# A nanobody against ribosomal protein bS6

The target is bS6, a protein of the small ribosomal subunit, from an Omnitrophica bacterium. The sequence used here may be just one domain of it.

Target sequence: MPAYEAMIIFRPGLGEEEQKARVSEVENILKENQAALQSSQVFGKRRLAYEINKYKEGLYYLINFSASGGAAVSRLKAACNINENVLRVLVVKKEAKSG

The binder is a 113-residue nanobody (VHH).

Starting sequence: EVQLVESGGGVVQPGGSLRLSCVASRISVEYAFLAWYRQTPGNQRDWLATIIVGDYTSYADSVKGRFTVSRDNAKNTVYLQMNSLRPEDTALYYCRDLFAGYWGQGTLVTVSS

Here is the predicted structure of the unmutated complex.
């Protein structure tokens, strides 16, 4: 199965409870699209390399997962693109030959 | 415009080591999402390693344990230390800004007897 690494950057004004809810939403999208979660890590608030929507900081969330086909990645990107709490979603395909 | 300039490529024998550099302009490597890729002729660019804020790094299985990514914020430079090189590591190596999608021009590494 292809392995992926996604970095999701949330707006910086989220409280701890809201951060957990936003992380759960991402994880549920992946699970609902037959992705296997391998790991996740919250880095917390960090400065951005450049400004996004007038924010200079973001809340960084990294998730590693595997999925066959493109559905999980496509759905994750689509959900993040319409989510006002998400400043950016970056997905790297880590293993081009698996699966 | 973000600019990334790779250097340090060359010819090395199997088992040897090289350190590649990626010097960035108009973006701070301290806060950037930078990755190393490599490409052989006729193939797509393959992801090797990522370095992000907080010094988190991740590696492709094919290079894990042999390659190490690091950075020097004062020089605004990201490095790829490559050890135990093999002939199949022969490729053009690129640094990429994942956030904006910019690529460097590449530096050639040749591993041969």
């Amino acid at each position: 199965m292809p392995a992926y690494e996604a970095m999701i950057i949330f707006r910086p004004g989220l409280g701890e409870e809201e951060q957990k809810a936003r992380v759960s939403e991402v994880e549920n999208i992946l699970k609902e699209n037959q992705a296997a979660l391998q790991s996740s890590q919250v880095f917390g608030k960090r400065r951005l390399a450049y400004e996004i929507n007038k924010y200079k900081e973001g809340l960084y969330y990294l998730i590693n997962f595997s999925a066959s086909g493109g559905a999980a990645v496509s759905r994750l990107k689509a959900a993040c693109n319409i989510n006002e709490n998400v400043l950016r979603v970056l997905v790297v395909k880590k293993e081009a030959k698996s699966g | 415009e973000v600019q990334l300039v790779e250097s340090g490529g060359g010819v090395v024998q199997p088992g040897g080591s090289l350190r590649l550099s990626c010097v960035a302009s108009r973006i701070s490597v301290e806060y950037a999402f930078l990755a190393w890729y490599r490409q052989t002729p006729g193939n797509q660019r393959d992801w090797l390693a990522t370095i992000i804020v907080g010094d988190y790094t991740s590696y492709a299985d094919s290079v894990k344990g042999r390659f190490t990514v690091s950075r020097d914020n004062a020089k605004n430079t990201v490095y790829l230390q490559m050890n135990s090189l093999r002939p199949e590591d022969t490729a053009l190596y690129y640094c990429r800004d994942l956030f904006a999608g910019y690529w460097g021009q590449g530096t050639l590494v040749t591993v041969s007897s």

The site is a face of β-strands and a neighbouring loop. The strands present hydrophobic and aromatic target residues (M7, I9, F43, Y60, L62, L90, V92) along with charged ones such as E5, R46, R47 and R88. The loop includes target A49, Y50 and I52. Numbering runs sequentially along each chain and follows no antibody scheme.

All structures and binding effects below come from computational prediction, not from laboratory measurement. Each variant is made from, and compared with, the current lead, which at first is the starting design.

## CDR1 and CDR2 against the strands

Carrying S to P at position 58, the binder is predicted to attach far less firmly. The CDR2 serine hydrogen-bonds to target E5, whereas the proline variant cannot be placed reliably on the target at all. Proline removes the hydroxyl and constrains the backbone, and either could be responsible.

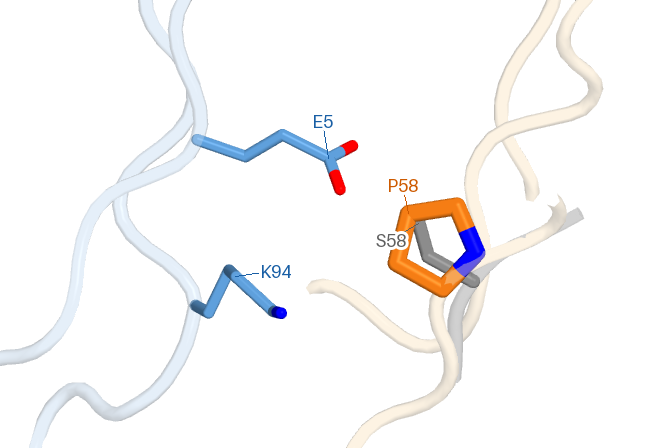
S to P at position 58, laid onto the earlier design's pose near target E5 and K94, with the old side chain gray, the new one orange and target residues blue. The close-ups each come from a single predicted structure, whose polar contacts are dashed; the text counts only contacts that most of the models share.

I'd call A to V at position 32 neutral for predicted binding. Both side chains at this CDR1 position only graze target A49, so the extra bulk finds little to do. The lead keeps alanine.

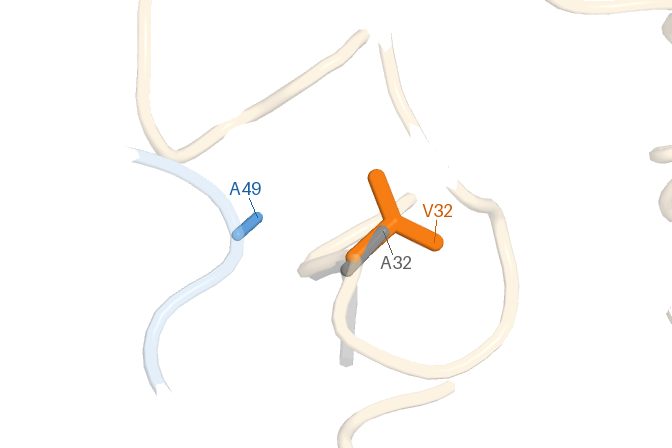
A to V at position 32, beside target A49.

With Y to M at position 56, the binder is predicted to grip much less tightly. The CDR2 tyrosine hydrogen-bonds to target E5 and lies against target F43 and L62, while methionine keeps only the F43 contact. This spot appears to suit a ring that covers hydrophobic surface and also holds out a hydroxyl to the carboxylate.

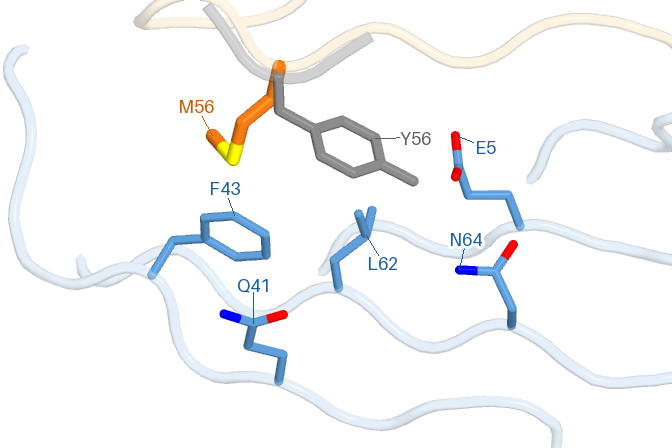
Y to M at position 56, with target E5, Q41, F43, L62 and N64.

For I to L at position 52, the predicted outcome is essentially no change in affinity. Leucine preserves this CDR2 residue's contact with target F43 and also reaches target M7. The two equally sized hydrophobic side chains seem interchangeable here, and isoleucine stays.

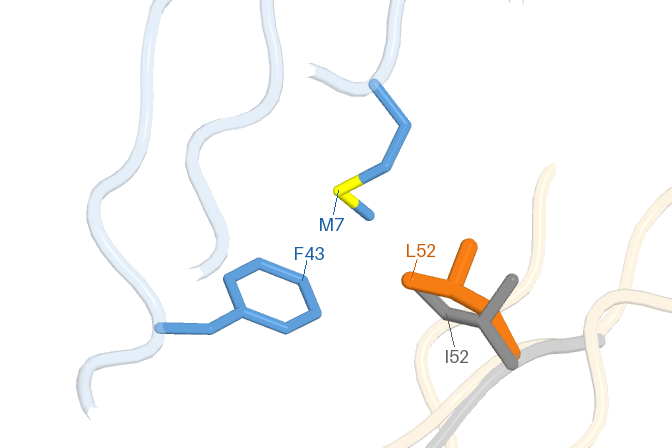
I to L at position 52, with target M7 and F43.

I to S at position 52: a much worse binder, by prediction. Serine gives up the packing against target F43 and merely brushes target E5, M7 and L62. Binder F33 also loses target I9 and Y60, and binder Y56 loses its hydrogen bond to target E5. Hydrophobic bulk at 52 probably helps seat its neighbours as well as making its own contact.

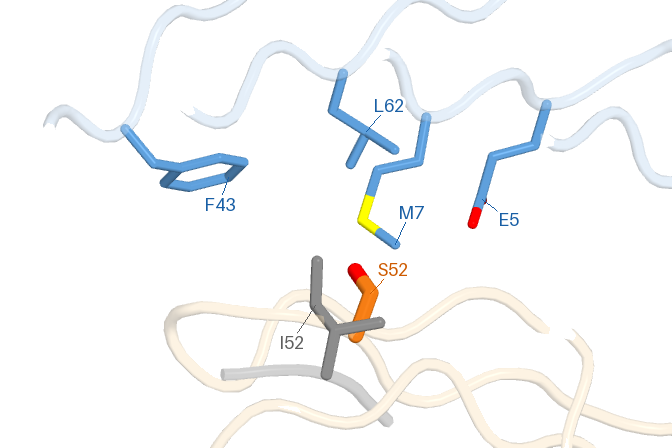
I to S at position 52, with target E5, M7, F43 and L62.

With F to P at position 33, the binder is expected to attach about as firmly as before. The CDR1 phenylalanine rests on target M7, I9, Y60 and L90, and proline retains only M7. The contacts do not explain why so much packing can go at no clear cost. The lead is unchanged.

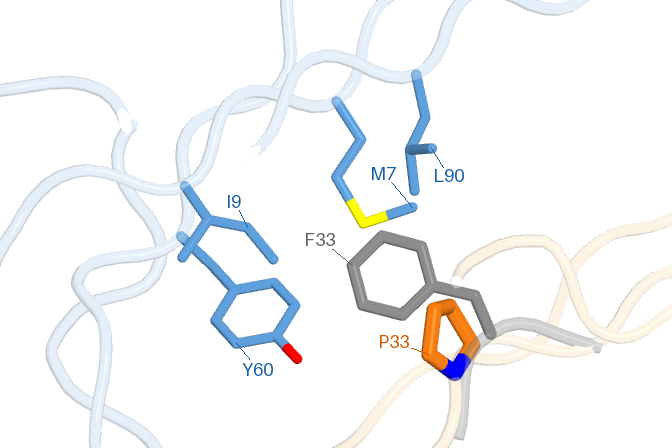
F to P at position 33, with target M7, I9, Y60 and L90.

## CDR3 and the hydrophobic patch

I'd call L to E at position 98 a loser for predicted binding. The CDR3 leucine sits against target V92, but glutamate hardly meets V92 or nearby L90. Binder F99 and A100 gain backbone hydrogen bonds to target Y50, while binder F33 loses target I9 and Y60. A carboxylate is costly to take out of water, which likely makes it a poor match for this nonpolar surface.

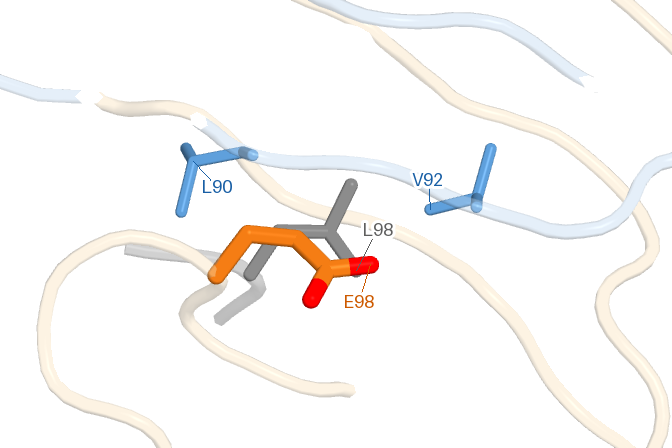
L to E at position 98, with target L90 and V92.

The form with I to V at position 52 and Y to N at position 56 is predicted to grip less tightly. Valine loses target F43 and only skims target L62. Asparagine still contacts target F43 but lacks the tyrosine's L62 packing and E5 hydrogen bond. Both swaps shrink CDR2 side chains, and their shares of the loss cannot be separated.

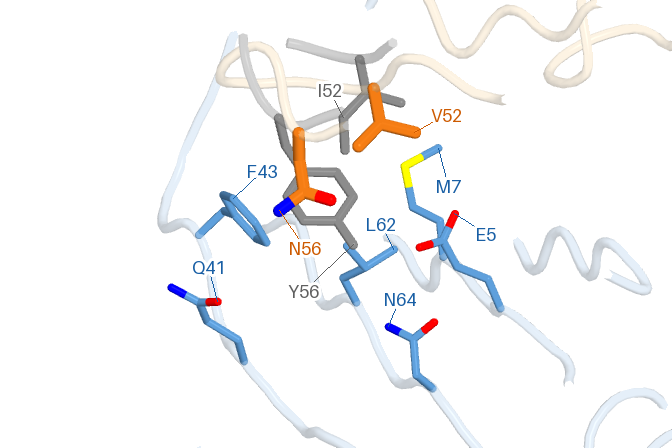
I to V at position 52 and Y to N at position 56, with target E5, M7, Q41, F43, L62 and N64.

For F to M at position 33, the prediction is a gain of affinity, and this variant becomes the current lead. Methionine touches the same target residues as phenylalanine (M7, I9, Y60 and L90), and binder D97 in CDR3 now packs against target Y50. A nonaromatic side chain may fit this hydrophobic patch more comfortably, letting CDR3 settle closer.

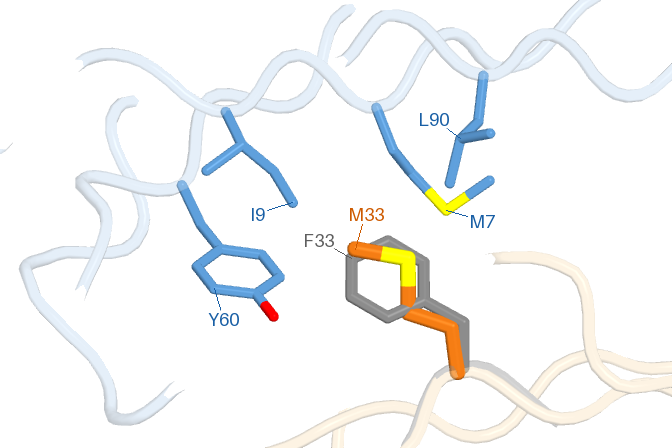
F to M at position 33, with target M7, I9, Y60 and L90.

F to Y at position 99: a worse binder in the model. The CDR3 phenylalanine nestles among target I9, Y50, I52 and R88. Tyrosine keeps I9 and Y50, adds target A49 and hydrogen-bonds to target Y60, but no longer packs against I52 or R88. Binder L98 also comes off target V92. The hydroxyl seems to reposition the ring, trading away packing that the new bond does not repay.

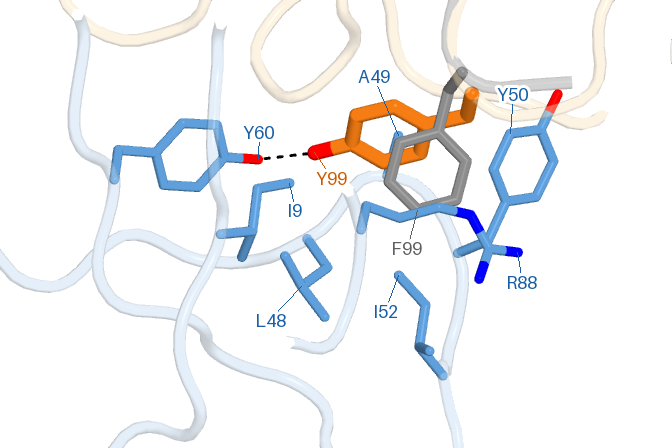
F to Y at position 99, with target I9, L48, A49, Y50, I52, Y60 and R88.

## The binder's loops around target M7, R46 and R47

Carrying V to P at position 53 and A to G at position 100, the binder is predicted to attach more firmly, and both swaps enter the current lead. In CDR2, proline contacts target R46 and Y60, just as valine does. In CDR3, glycine has only slight contact with target Y50, where alanine packs, and binder L98 newly reaches target M7. Proline may steady one loop while glycine lets the other adjust, but neither swap is tested alone.

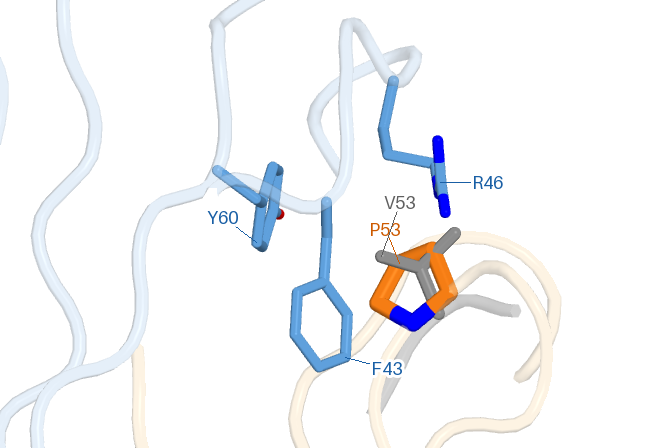
V to P at position 53, with target F43, R46 and Y60.

I'd call T to L at position 50 neutral for predicted binding. The CDR2 threonine scarcely reaches target M7, and leucine packs against it. Binder Y31 gains a backbone-to-backbone hydrogen bond with target A49, and binder I52 reaches target Y60. These additions bring no clear benefit, for reasons the contacts do not reveal, and threonine stays.

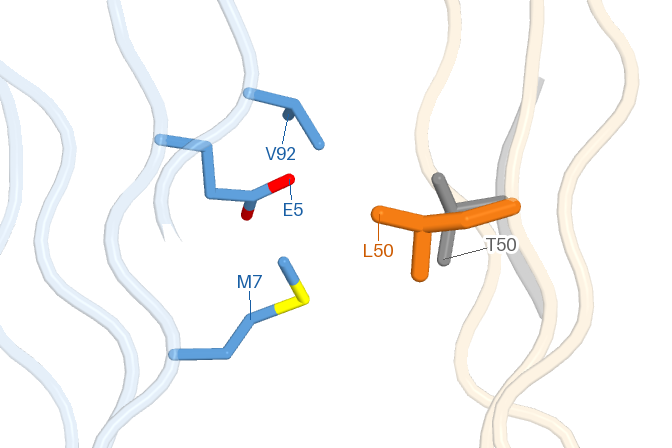
T to L at position 50, with target E5, M7 and V92.

The form with P to K at position 53 is predicted to grip far less tightly. Proline fits against target R46 and Y60, whereas lysine makes only glancing contact with target F43 and R46. Binder M33 loses target L90, and binder D97 loses its packing on target Y50. A long, positively charged side chain beside an arginine is plausibly a poor substitute for a compact nonpolar one.

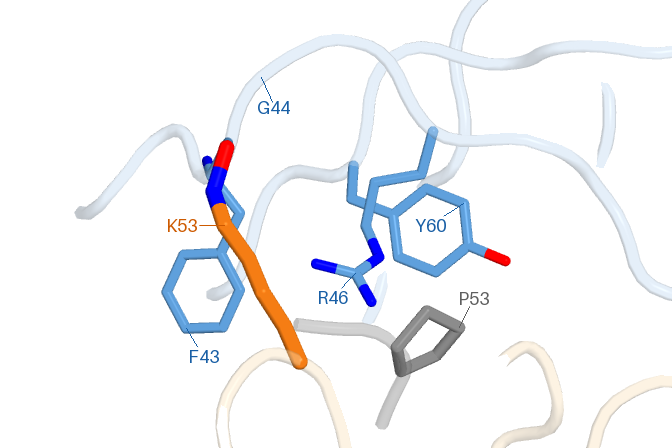
P to K at position 53, with target F43, G44, R46 and Y60.

For M to I at position 33, the predicted outcome is a gain of affinity, making this the current lead. Isoleucine keeps target M7 and Y60 but lets go of I9 and L90, and binder F99 loses a backbone hydrogen bond to target R88. The contacts alone do not account for the gain. One possibility is that the shorter, β-branched side chain fits well while having less mobility to give up on binding.

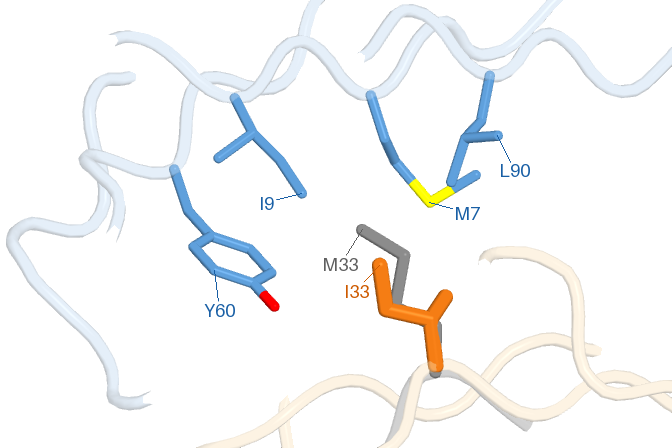
M to I at position 33, with target M7, I9, Y60 and L90.

Y to D at position 31: no real change in predicted binding. Both CDR1 side chains lie against target R47 and A49, and aspartate adds a salt bridge to R47. The ion pair may simply offset the loss of the ring's broad surface. Tyrosine remains in the lead.

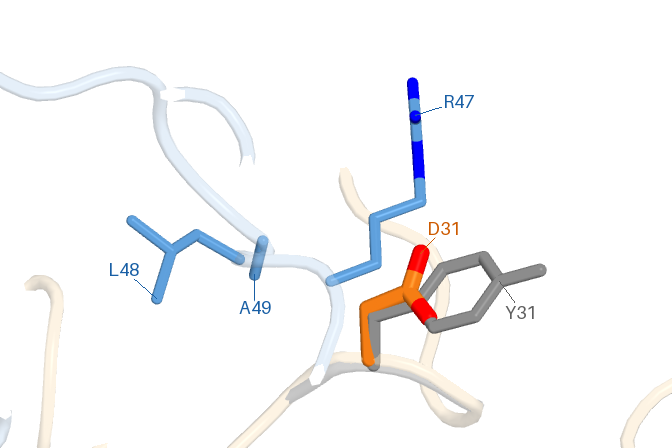
Y to D at position 31, with target R47, L48 and A49.

## The loops between target E5 and Y50

With I to M at position 33 and T to N at position 50, the binder is expected to attach far less firmly. Methionine regains target I9 and L90, and asparagine hydrogen-bonds to target E5, which threonine only grazes. Binder P53, however, loses the backbone hydrogen bond that it makes to target R46 in the lead. Methionine alone is already predicted to be weaker than isoleucine, and the larger drop here suggests that asparagine adds a cost despite its new bond.

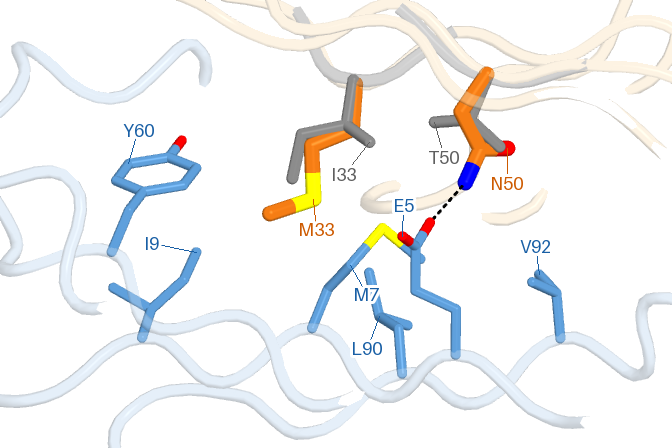
I to M at position 33 and T to N at position 50, with target E5, M7, I9, Y60, L90 and V92.

I'd call the pairing of Y to R at position 56 with G to L at position 100 a loser for predicted binding. Arginine keeps target F43 but not L62 and, despite its charge, makes no bond to target E5. Leucine packs against target Y50, while binder D97 loses both its hydrogen bond and its packing there, and binder L98 loses target V92. Either swap could be to blame, although the pattern at 56 echoes the other tyrosine replacements.

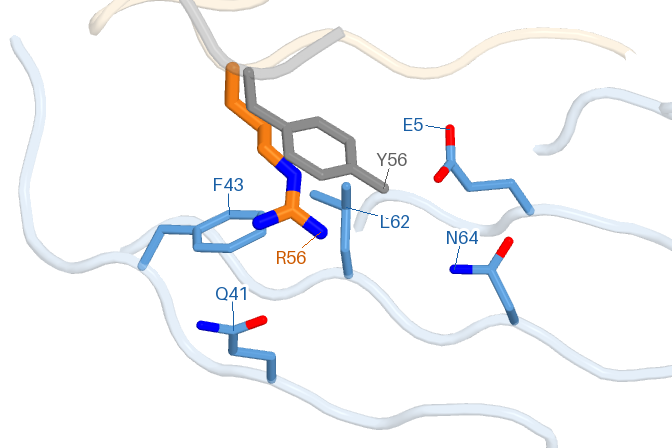
Y to R at position 56, with target E5, Q41, F43, L62 and N64.

The form with G to P at position 100 is predicted to grip much less tightly. Proline makes fuller contact with target Y50 than glycine does, but the rest of CDR3 suffers. Binder D97 stops packing against target Y50, binder L98 leaves target V92, and binder F99 leaves target I9. Restricting the backbone here probably keeps the loop from presenting those side chains properly.

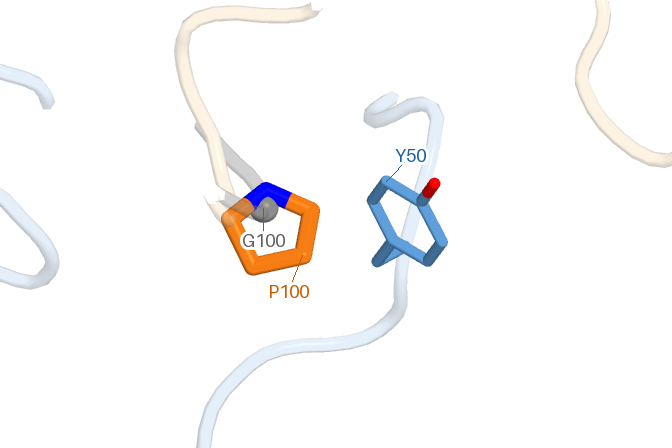
G to P at position 100, beside target Y50.

For I to P at position 33 together with P to N at position 53, the prediction is a large loss of affinity. Proline at 33 keeps target M7 but loses Y60. Asparagine at 53 still touches target R46, but without the backbone hydrogen bond or the Y60 contact. Binder I52 shifts from target F43 to Y60, binder V2 leaves target Y50, and binder D97 loses its hydrogen bond to that residue. Proline at 33 is tolerated in the starting design, which casts suspicion on asparagine, but the background differs and neither swap is isolated here.

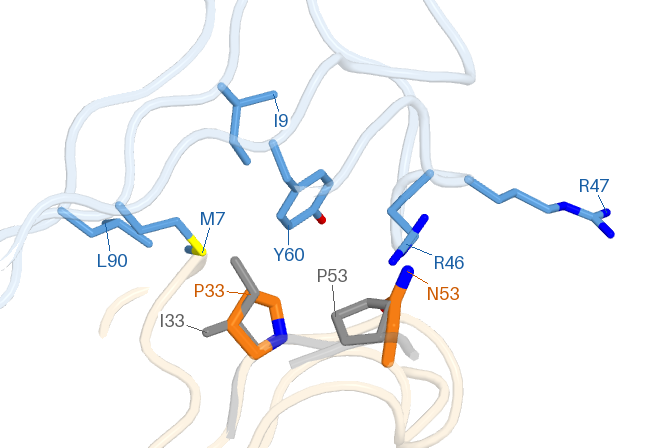
I to P at position 33 and P to N at position 53, with target M7, I9, R46, R47, Y60 and L90.

## The whole interface

The best design carries F to I at position 33 (by way of methionine), V to P at position 53 and A to G at position 100. It is predicted to bind far better than the starting design, and its interface is modelled with confidence.

Final sequence: EVQLVESGGGVVQPGGSLRLSCVASRISVEYAILAWYRQTPGNQRDWLATIIPGDYTSYADSVKGRFTVSRDNAKNTVYLQMNSLRPEDTALYYCRDLFGGYWGQGTLVTVSS

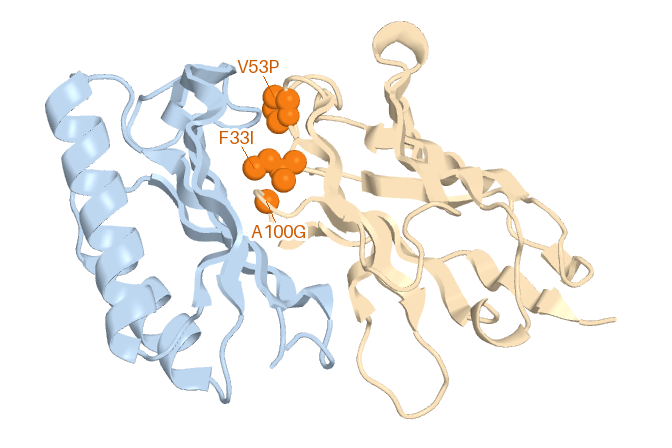
The final complex, with the target pale blue, the binder pale orange and the side chains that differ from the start as orange spheres.

## What this target wants

The predictions favor hydrophobic coverage of the strands with polar contacts to target E5. In CDR2, that means tyrosine at 56 to span target F43, L62 and E5, serine kept at 58, and isoleucine or leucine at 52 against target F43. Position 53 suits a compact nonpolar residue beside target R46 and Y60, with proline there and glycine at 100 favored as a pair.

In CDR1, position 33 does best with an aliphatic side chain over target M7 and Y60, with isoleucine ahead of methionine and both ahead of phenylalanine. In CDR3, the predictions favor leucine at 98 against target M7 and V92, and phenylalanine at 99 among target I9, Y50, I52 and R88. Binder D97 on target Y50 and framework W47 on target V92 and K94 also contribute contacts, though neither is varied. There is some latitude for aspartate at 31, valine at 32 and leucine at 50.

The predictions argue against proline at 58 or 100, serine at 52, lysine at 53, glutamate at 98, tyrosine at 99 and giving up the tyrosine at 56. A new hydrogen bond or salt bridge is not enough on its own to improve modelled binding, especially when it comes at the expense of hydrophobic packing.